Side-chain swaps in a nanobody against elongation factor 1-beta

The target was elongation factor 1-beta from Sulfolobales.

Target sequence: MTDVLVVLKVFPDSDEVNLDNLYTDISSKLPKEYKIIRKETEPIAFGLNALILYVQMPEQTEGGTDNLEEVVNNIQGVSHAEVVGITRLGF

Starting nanobody, numbered sequentially rather than by an antibody scheme: EVQLVESGGGLVQPGRSLTLSCAASGFTESLIFMGWYRQAPGKQRELVAAILDGSIYSADSVKGRFTISRDNAKNSIYLQMNSLRPEDTALYYCAAVGVSNIDGRYWGQGTQVTVSS

A model of the two together, with the target as the first chain:
Amino acid sequence: MTDVLVVLKVFPDSDEVNLDNLYTDISSKLPKEYKIIRKETEPIAFGLNALILYVQMPEQTEGGTDNLEEVVNNIQGVSHAEVVGITRLGF
Amino acid sequence: EVQLVESGGGLVQPGRSLTLSCAASGFTESLIFMGWYRQAPGKQRELVAAILDGSIYSADSVKGRFTISRDNAKNSIYLQMNSLRPEDTALYYCAAVGVSNIDGRYWGQGTQVTVSS
């Protein structure tokens, strides 16, 4: 196994951002080597939730997780996206 | 307290089979990853097989011979080891990763598998 599991926390611009649409948009813009294997939501405030993405990606990805964060941070409706965890699936 | 307990190891002849079990207890979070690692004397620990949120993974050296499975009701994983070879001799460890601390990994104590003629 040569992949890593990355946890990405995505903060929407406002409570008007539809998280299902945001997920679909993110999924469509990521390289196909980055596989979203699980998604969750986490309350931030009344009516506002963060999107939590569990992303499987190659360990040898150029720049590590920088491209993942850059792609998602440039998506309309995203205020901020940050990696909050990473683990190697092998050694 | 959280715990992973392996069982099912032993001494077997080449070509025979064993089933390893790993029971997880005390966990209050979802385990997104559970897997089997092994370590032979003088070698690095290697991943043998794993389940990552329902997707199954096996090392090339054991594909076709070892099958991992999970029983969520018993919070357990199993490794069916067929066509065992002397090279499979190792201490086999169960490992898990929880969703709340992805950087941490839980380990069992290990169960010895010895394949010898």

Every structure and every effect on binding described here was computed, and none was measured.

Design 1 made S55T/Y57Q in CDR2 of the starting nanobody, the first parent. S55 had no stable contact with the target, while Y57 rested against target M1. The pair was annotated as neutral for predicted affinity. T55 also found no partner, and Q57 gave up M1 for a glancing contact with target Q56, suggesting that the tyrosine's packing was worth little in this pose. The parent was kept.

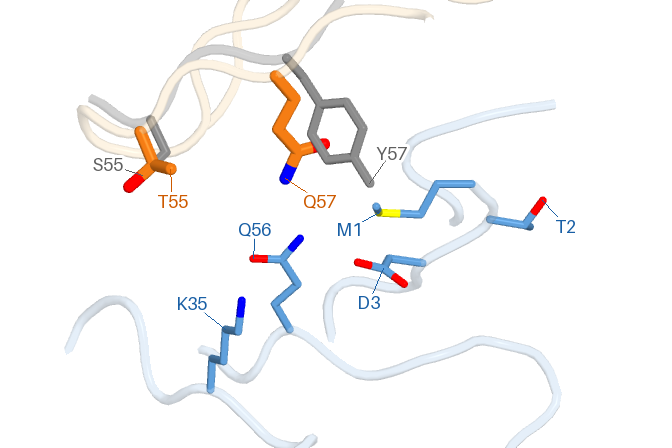
S55T/Y57Q near target M1, D3 and Q56, with old side chains in gray, new ones in orange and target residues in blue. Dashes in these pictures mark polar contacts in a single prediction; a bond that most other predictions lack is treated as absent in the text.

Design 2 made V99P in CDR3, where the valine lay against target Y54. Predicted binding after the swap was essentially unchanged. Proline met the same tyrosine, and binder S30 gained a backbone hydrogen bond to target R38. One small nonpolar side chain apparently stood in for another here. The swap was not carried forward.

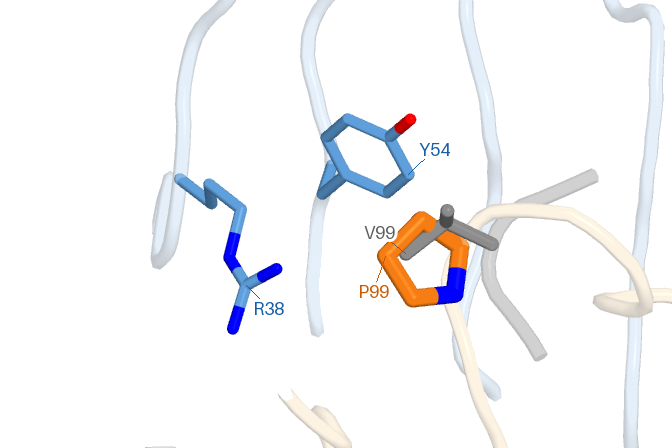
V99P beside target R38 and Y54.

Design 3 made V97I, at a CDR3 position with no lasting target contact. The variant was predicted to leave the nanobody better able to bind. Isoleucine, longer by one carbon, just reached target T87, and binder I102 now packed against that threonine too. The extra bulk may have helped seat CDR3 on the target strand, since its own contact was so light. This design became the parent.

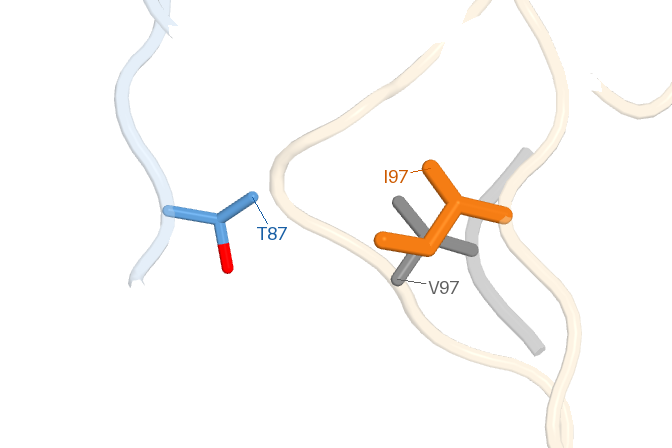
V97I beside target T87.

Design 4 made I32L/I97S. In CDR1, I32 sat among target L5, I37, R38 and Y54, while binder I97 grazed target T87. What the pair did, in the model, was reduce binding. L32 kept only L5 and Y54, and S97 lost touch with the target. Binder L47 and R105 gained hydrogen bonds to the target's C-terminal backbone, but binder S30 lost its bond to target R38 and binder L52 left target L89. Leucine's different branching or the loss of bulk at 97 could each have been responsible. Both swaps were dropped.

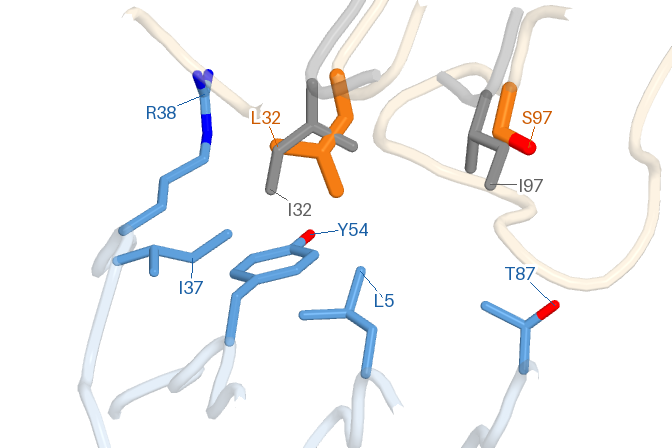
I32L/I97S with target L5, I37, R38, Y54 and T87.

Design 5 made Y57Q/I102V. Y57 had no consistent partner in this parent, whereas I102 in CDR3 covered target L5, V7, Y54, G85, I86 and T87. The computed annotation was affinity-neutral. Q57 hydrogen-bonded to target Q56 and lay against target F91, and binder D53 packed against target R38. The shorter V102 no longer reached I86 or T87. Gains and losses may have cancelled, and the parent stayed.

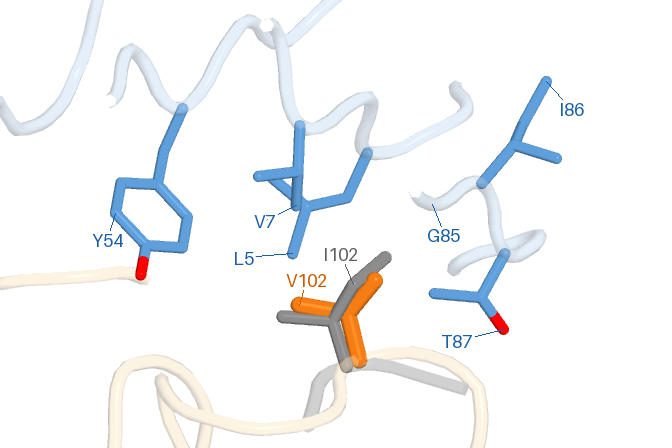
I102V among target L5, V7, Y54 and G85 to T87.

Design 6 made Y57Q/V99S. Y57 was again free of stable contacts, while V99 leaned on target R38 and Y54 and hydrogen-bonded to the latter through its backbone. Predicted binding afterwards was greatly reduced. Q57 bonded to target Q56, and S99 kept the backbone bond but none of the packing. Binder I32 also lost target I37, and binder I102 lost target L5. Since this parent had tolerated Y57Q in design 5, the likelier cause was serine, too small and polar to cover the tyrosine ring. The design was set aside.

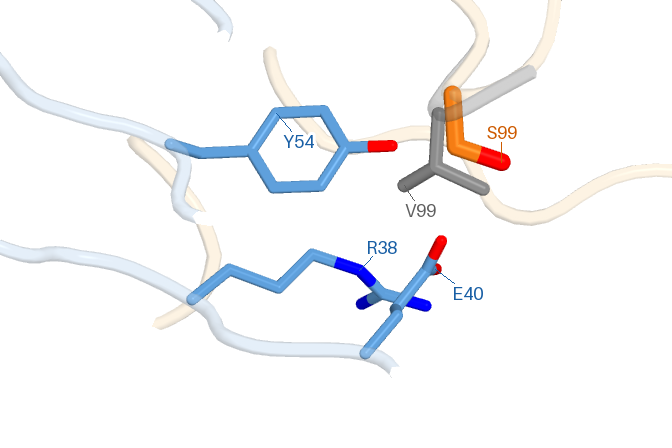
V99S near target R38, E40 and Y54.

Design 7 made I32Y/F33I in CDR1. I32 occupied the patch formed by target L5, I37, R38 and Y54, and F33 brushed target L89. The variant was predicted to leave the nanobody far less able to bind. No reliable bound arrangement emerged, so new contacts could not be read. Tyrosine may have been too large for the isoleucine's space, although removing the neighboring ring could also have mattered. The parent was retained.

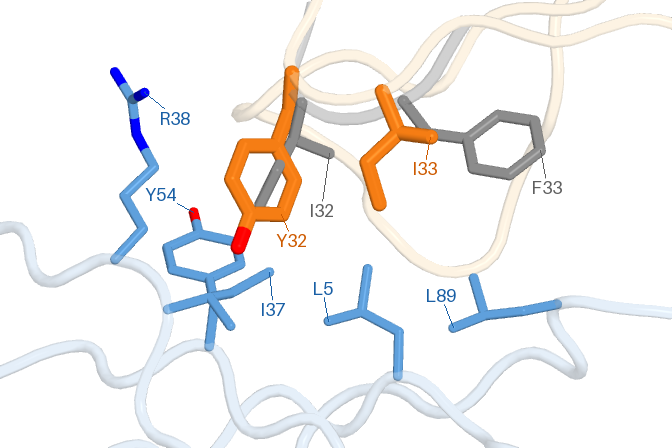
I32Y/F33I laid onto the parent's pose, with target L5, I37, R38, Y54 and L89.

Design 8 made L52F/D103Y. L52 in CDR2 contacted target I37, Q56 and L89, and D103 in CDR3 skimmed target G85 and I86. The net effect was to lower predicted binding. F52 kept the leucine's partners, Y103 hydrogen-bonded to the I86 backbone, and binder L47 picked up target L89 and G90. However, binder V99 stopped packing against target Y54, and binder R105 lost its bond to target T87. One or both larger rings may have nudged CDR3 out of place. Neither swap was kept.

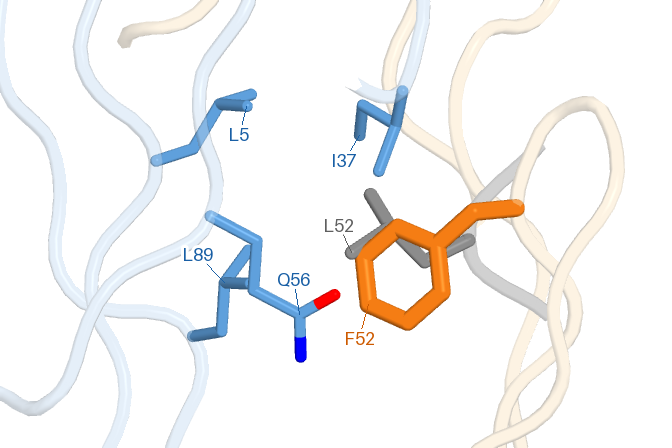
L52F among target L5, I37, Q56 and L89.

Design 9 made S100R/I102V in CDR3. S100 had no regular target partner, and I102 spanned target L5, V7, Y54 and G85 to T87. The predicted annotation was affinity-enhancing. R100 made no lasting contact either, and V102 this time reached everything the isoleucine had, so the contacts did not explain the gain. An effect on loop shape or overall charge was possible, but neither swap was tested alone. Both went into the new parent.

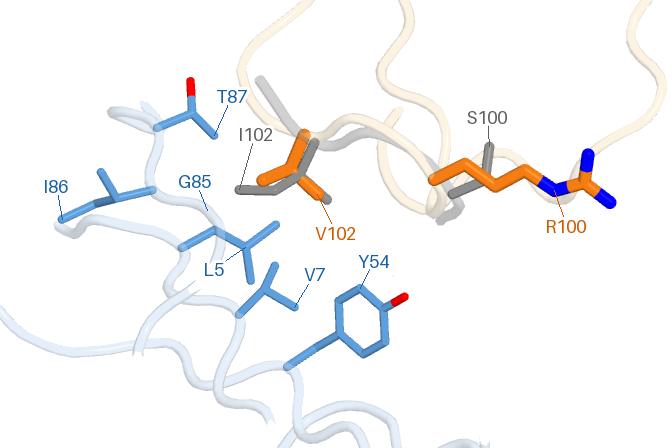
S100R/I102V with target L5, V7, Y54 and G85 to T87.

Design 10 made Y57Q/V99P. Y57 now lay against target F91, and V99 still packed against target R38 and Y54, with its backbone bond to Y54. Modelled binding after these swaps fell sharply. Q57 moved to target M1, and P99 kept the backbone bond but lost the packing. New contacts from binder L31, Y37 and L47 evidently did not compensate. Proline had been tolerated in design 2, where it still packed against Y54, so its fit probably depended on the surrounding sequence, and Y57Q may have shared in the loss. The parent stood.

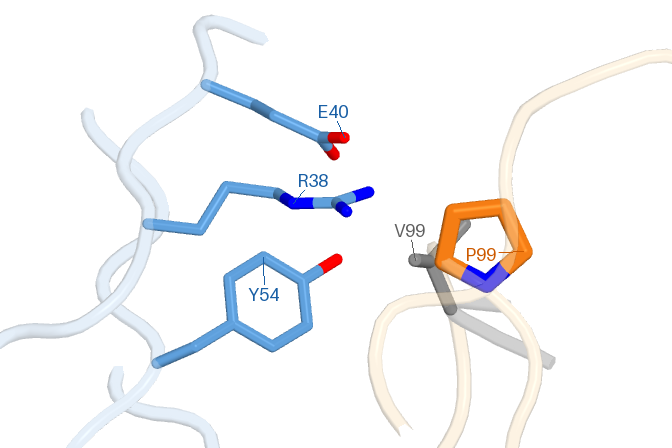
V99P near target R38, E40 and Y54.

Design 11 made V102Y alone, replacing the valine nestled among target L5, V7, Y54 and G85 to T87. The resulting nanobody was predicted to be much less able to bind. Tyrosine touched only target V7 and V84. Binder Y37 and I97 gained contacts, but binder S30, I32 and L52 lost theirs with target R38, L5 and L89, respectively. The ring seemed too big for this site on the target's strands, disturbing the other loops as well. The swap was discarded.

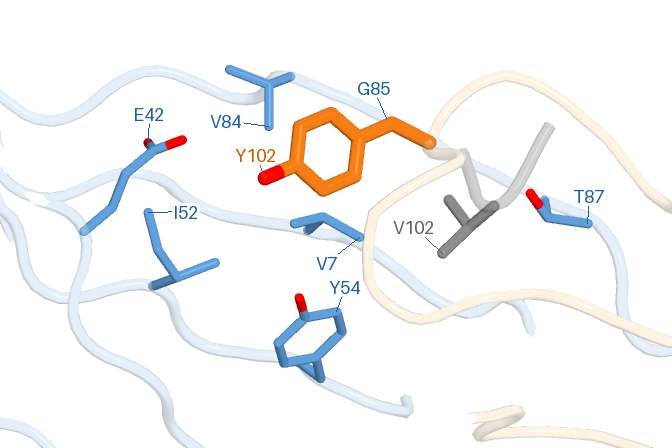
V102Y with target V7, Y54, V84, G85 and T87.

Design 12 made L52I/Y57Q. L52 packed against target I37, Q56, L89 and F91, and binder Y57 also met F91. What the swaps did was weaken computed binding. I52 only grazed the leucine's partners, while Q57 kept F91 and bonded to Q56. Binder Y37, L47 and A50 gained contacts with the target's C-terminal tail, but binder S30 lost its bond to target R38. Looser packing at 52 may have been costly with glutamine at 57, though their effects could not be separated. The parent was unchanged.

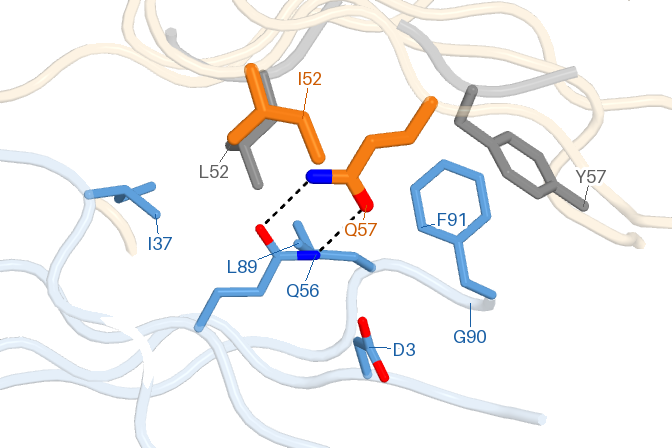
L52I/Y57Q with target I37, Q56, L89 and F91.

Design 13 made I32N/I97R. I32 was seated against target L5, I37, R38 and Y54, and I97 lightly touched target T87. The pair was annotated as strongly reducing predicted affinity. The nanobody could not be placed on the target with confidence. An amide in a largely nonpolar patch and a long charged side chain at 97 were both plausible causes, since burying polar groups without partners is costly. Neither was carried forward.

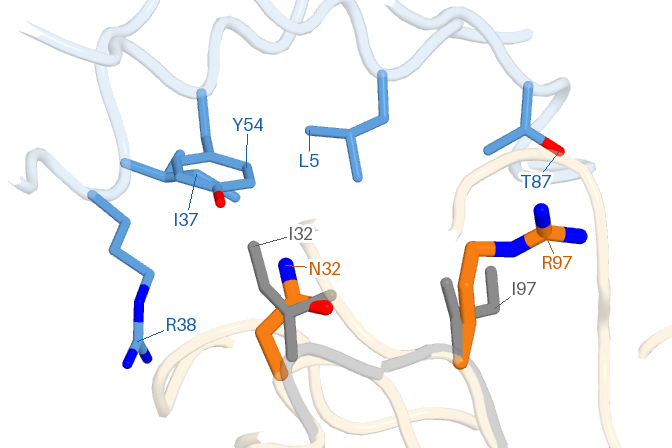
I32N/I97R laid onto the parent's pose, with target L5, I37, R38, Y54 and T87.

Design 14 made L52I/V99L. L52 touched target I37, Q56, L89 and F91, and V99 touched target R38 and Y54. Predicted binding after the pair improved. L99 kept the valine's packing and backbone bond. I52 shifted to target M1, joined by binder L47 and by a hydrogen bond from binder Y57 to the M1 backbone. Binder Y37 bonded to the backbone of target L89, while binder S30 lost its bond to target R38 and binder V102 left target T87. L52I had also been in design 12, so the difference probably lay in leucine fitting better at 99, in keeping Y57, or in both. This design became the parent.

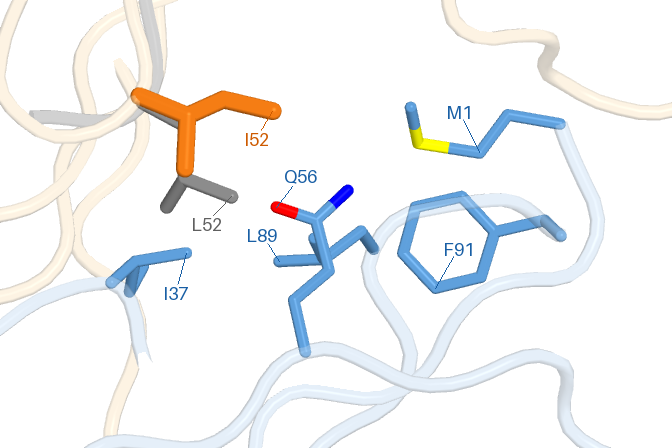
L52I with target M1, I37, Q56, L89 and F91.

Design 15 made S55D/Y57Q. S55 had no settled contact, while Y57 packed against target M1 and bonded to its backbone. The variant was expected to leave the nanobody less able to bind. D55 found no partner, and Q57 turned to target Q56 and F91. Binder L47 moved from M1 to target L89 and G90, and binder I32 and R45 lost target L5 and F91, respectively. The tyrosine may have mattered more once it held M1, although the added charge could not be excluded. The parent was kept.

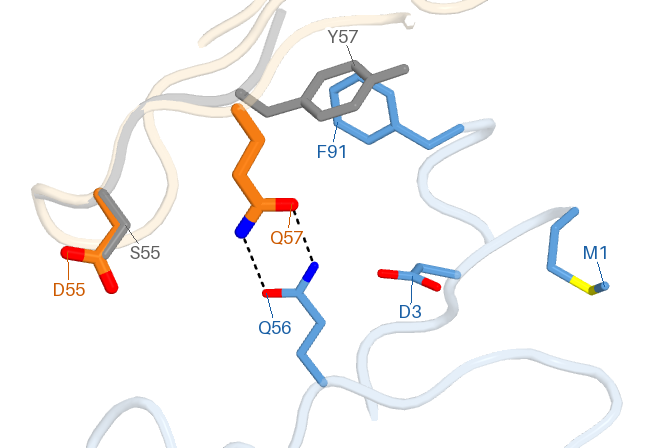
S55D/Y57Q near target M1, D3, Q56 and F91.

Design 16 made R105Y in CDR3. The arginine hydrogen-bonded to target T87 and the backbone of target R88, and lay against target F91. The swap's effect was to cut predicted binding severely. Y105 preserved the R88 and F91 contacts but not the T87 bond, and binder R45 and L47 came away from target F91 and M1, respectively. A rigid ring with a single hydroxyl probably could not match arginine's flexible reach and multiple donors. Arginine was retained.

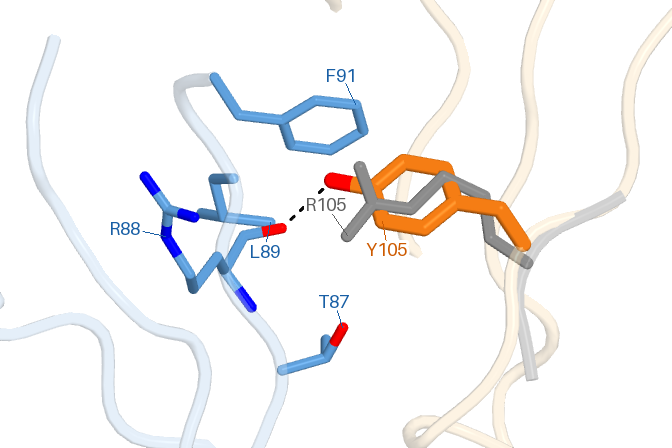
R105Y beside target T87, R88, L89 and F91.

Design 17 made V102S, where the valine covered target L5, V7, Y54 and G85. The computed annotation was affinity-reducing. Serine exchanged that packing for a backbone hydrogen bond to target T87. Binder Q44 and L47 gained contacts with the target's tail, but binder I32 lost target L5, binder R105 its T87 bond, and binder W107 target F91. The site seemed to need nonpolar bulk more than another hydrogen bond. The swap was dropped.

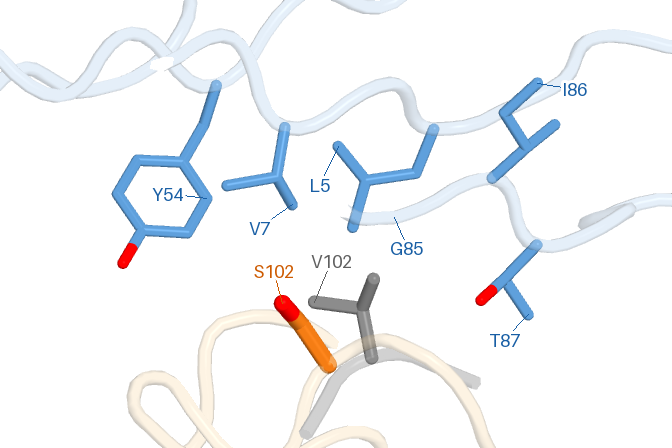
V102S among target L5, V7, Y54 and G85 to T87.

The best overall was design 14, carrying L52I/V97I/V99L/S100R/I102V. It was predicted to bind far better than the starting nanobody, and its interface was modelled with confidence.

Final sequence: EVQLVESGGGLVQPGRSLTLSCAASGFTESLIFMGWYRQAPGKQRELVAAIIDGSIYSADSVKGRFTISRDNAKNSIYLQMNSLRPEDTALYYCAAIGLRNVDGRYWGQGTQVTVSS

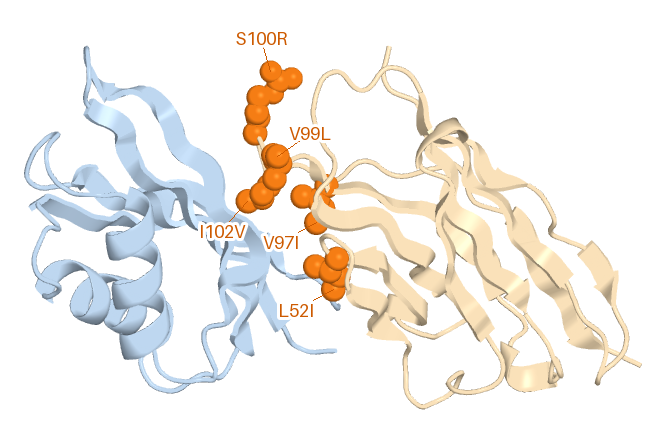
The final complex, with the target in pale blue, the nanobody in pale orange and side chains that differ from the start as orange spheres.

The predictions favored branched, nonpolar binder side chains over the target's strands: isoleucine at 32 against target L5, I37, R38 and Y54, leucine or valine at 99 against target R38 and Y54, and valine or isoleucine at 102 against target L5, V7, Y54 and G85. Isoleucine at binder position 97 helped despite little direct contact, and was the only gain traced to a single swap.

Around that core, the favored design used polar contacts. Binder R105 bonded to target T87 and the R88 backbone, binder D103 bonded to the target I86 backbone, and binder D53, never varied, formed a salt bridge with target R38. Binder L47, I52 and Y57 gathered around target M1, while binder F33, Y37, R45 and W107 held target L89 and F91 at the other end of the chain.

The predictions most clearly disfavored tyrosine or serine at binder position 102 and tyrosine at 105. Paired swaps also argued, less directly, against replacing binder I32, putting polar residues at 97 or 99, adding aromatic rings at 52 and 103 together, and giving up binder Y57 once it was hydrogen-bonded to target M1.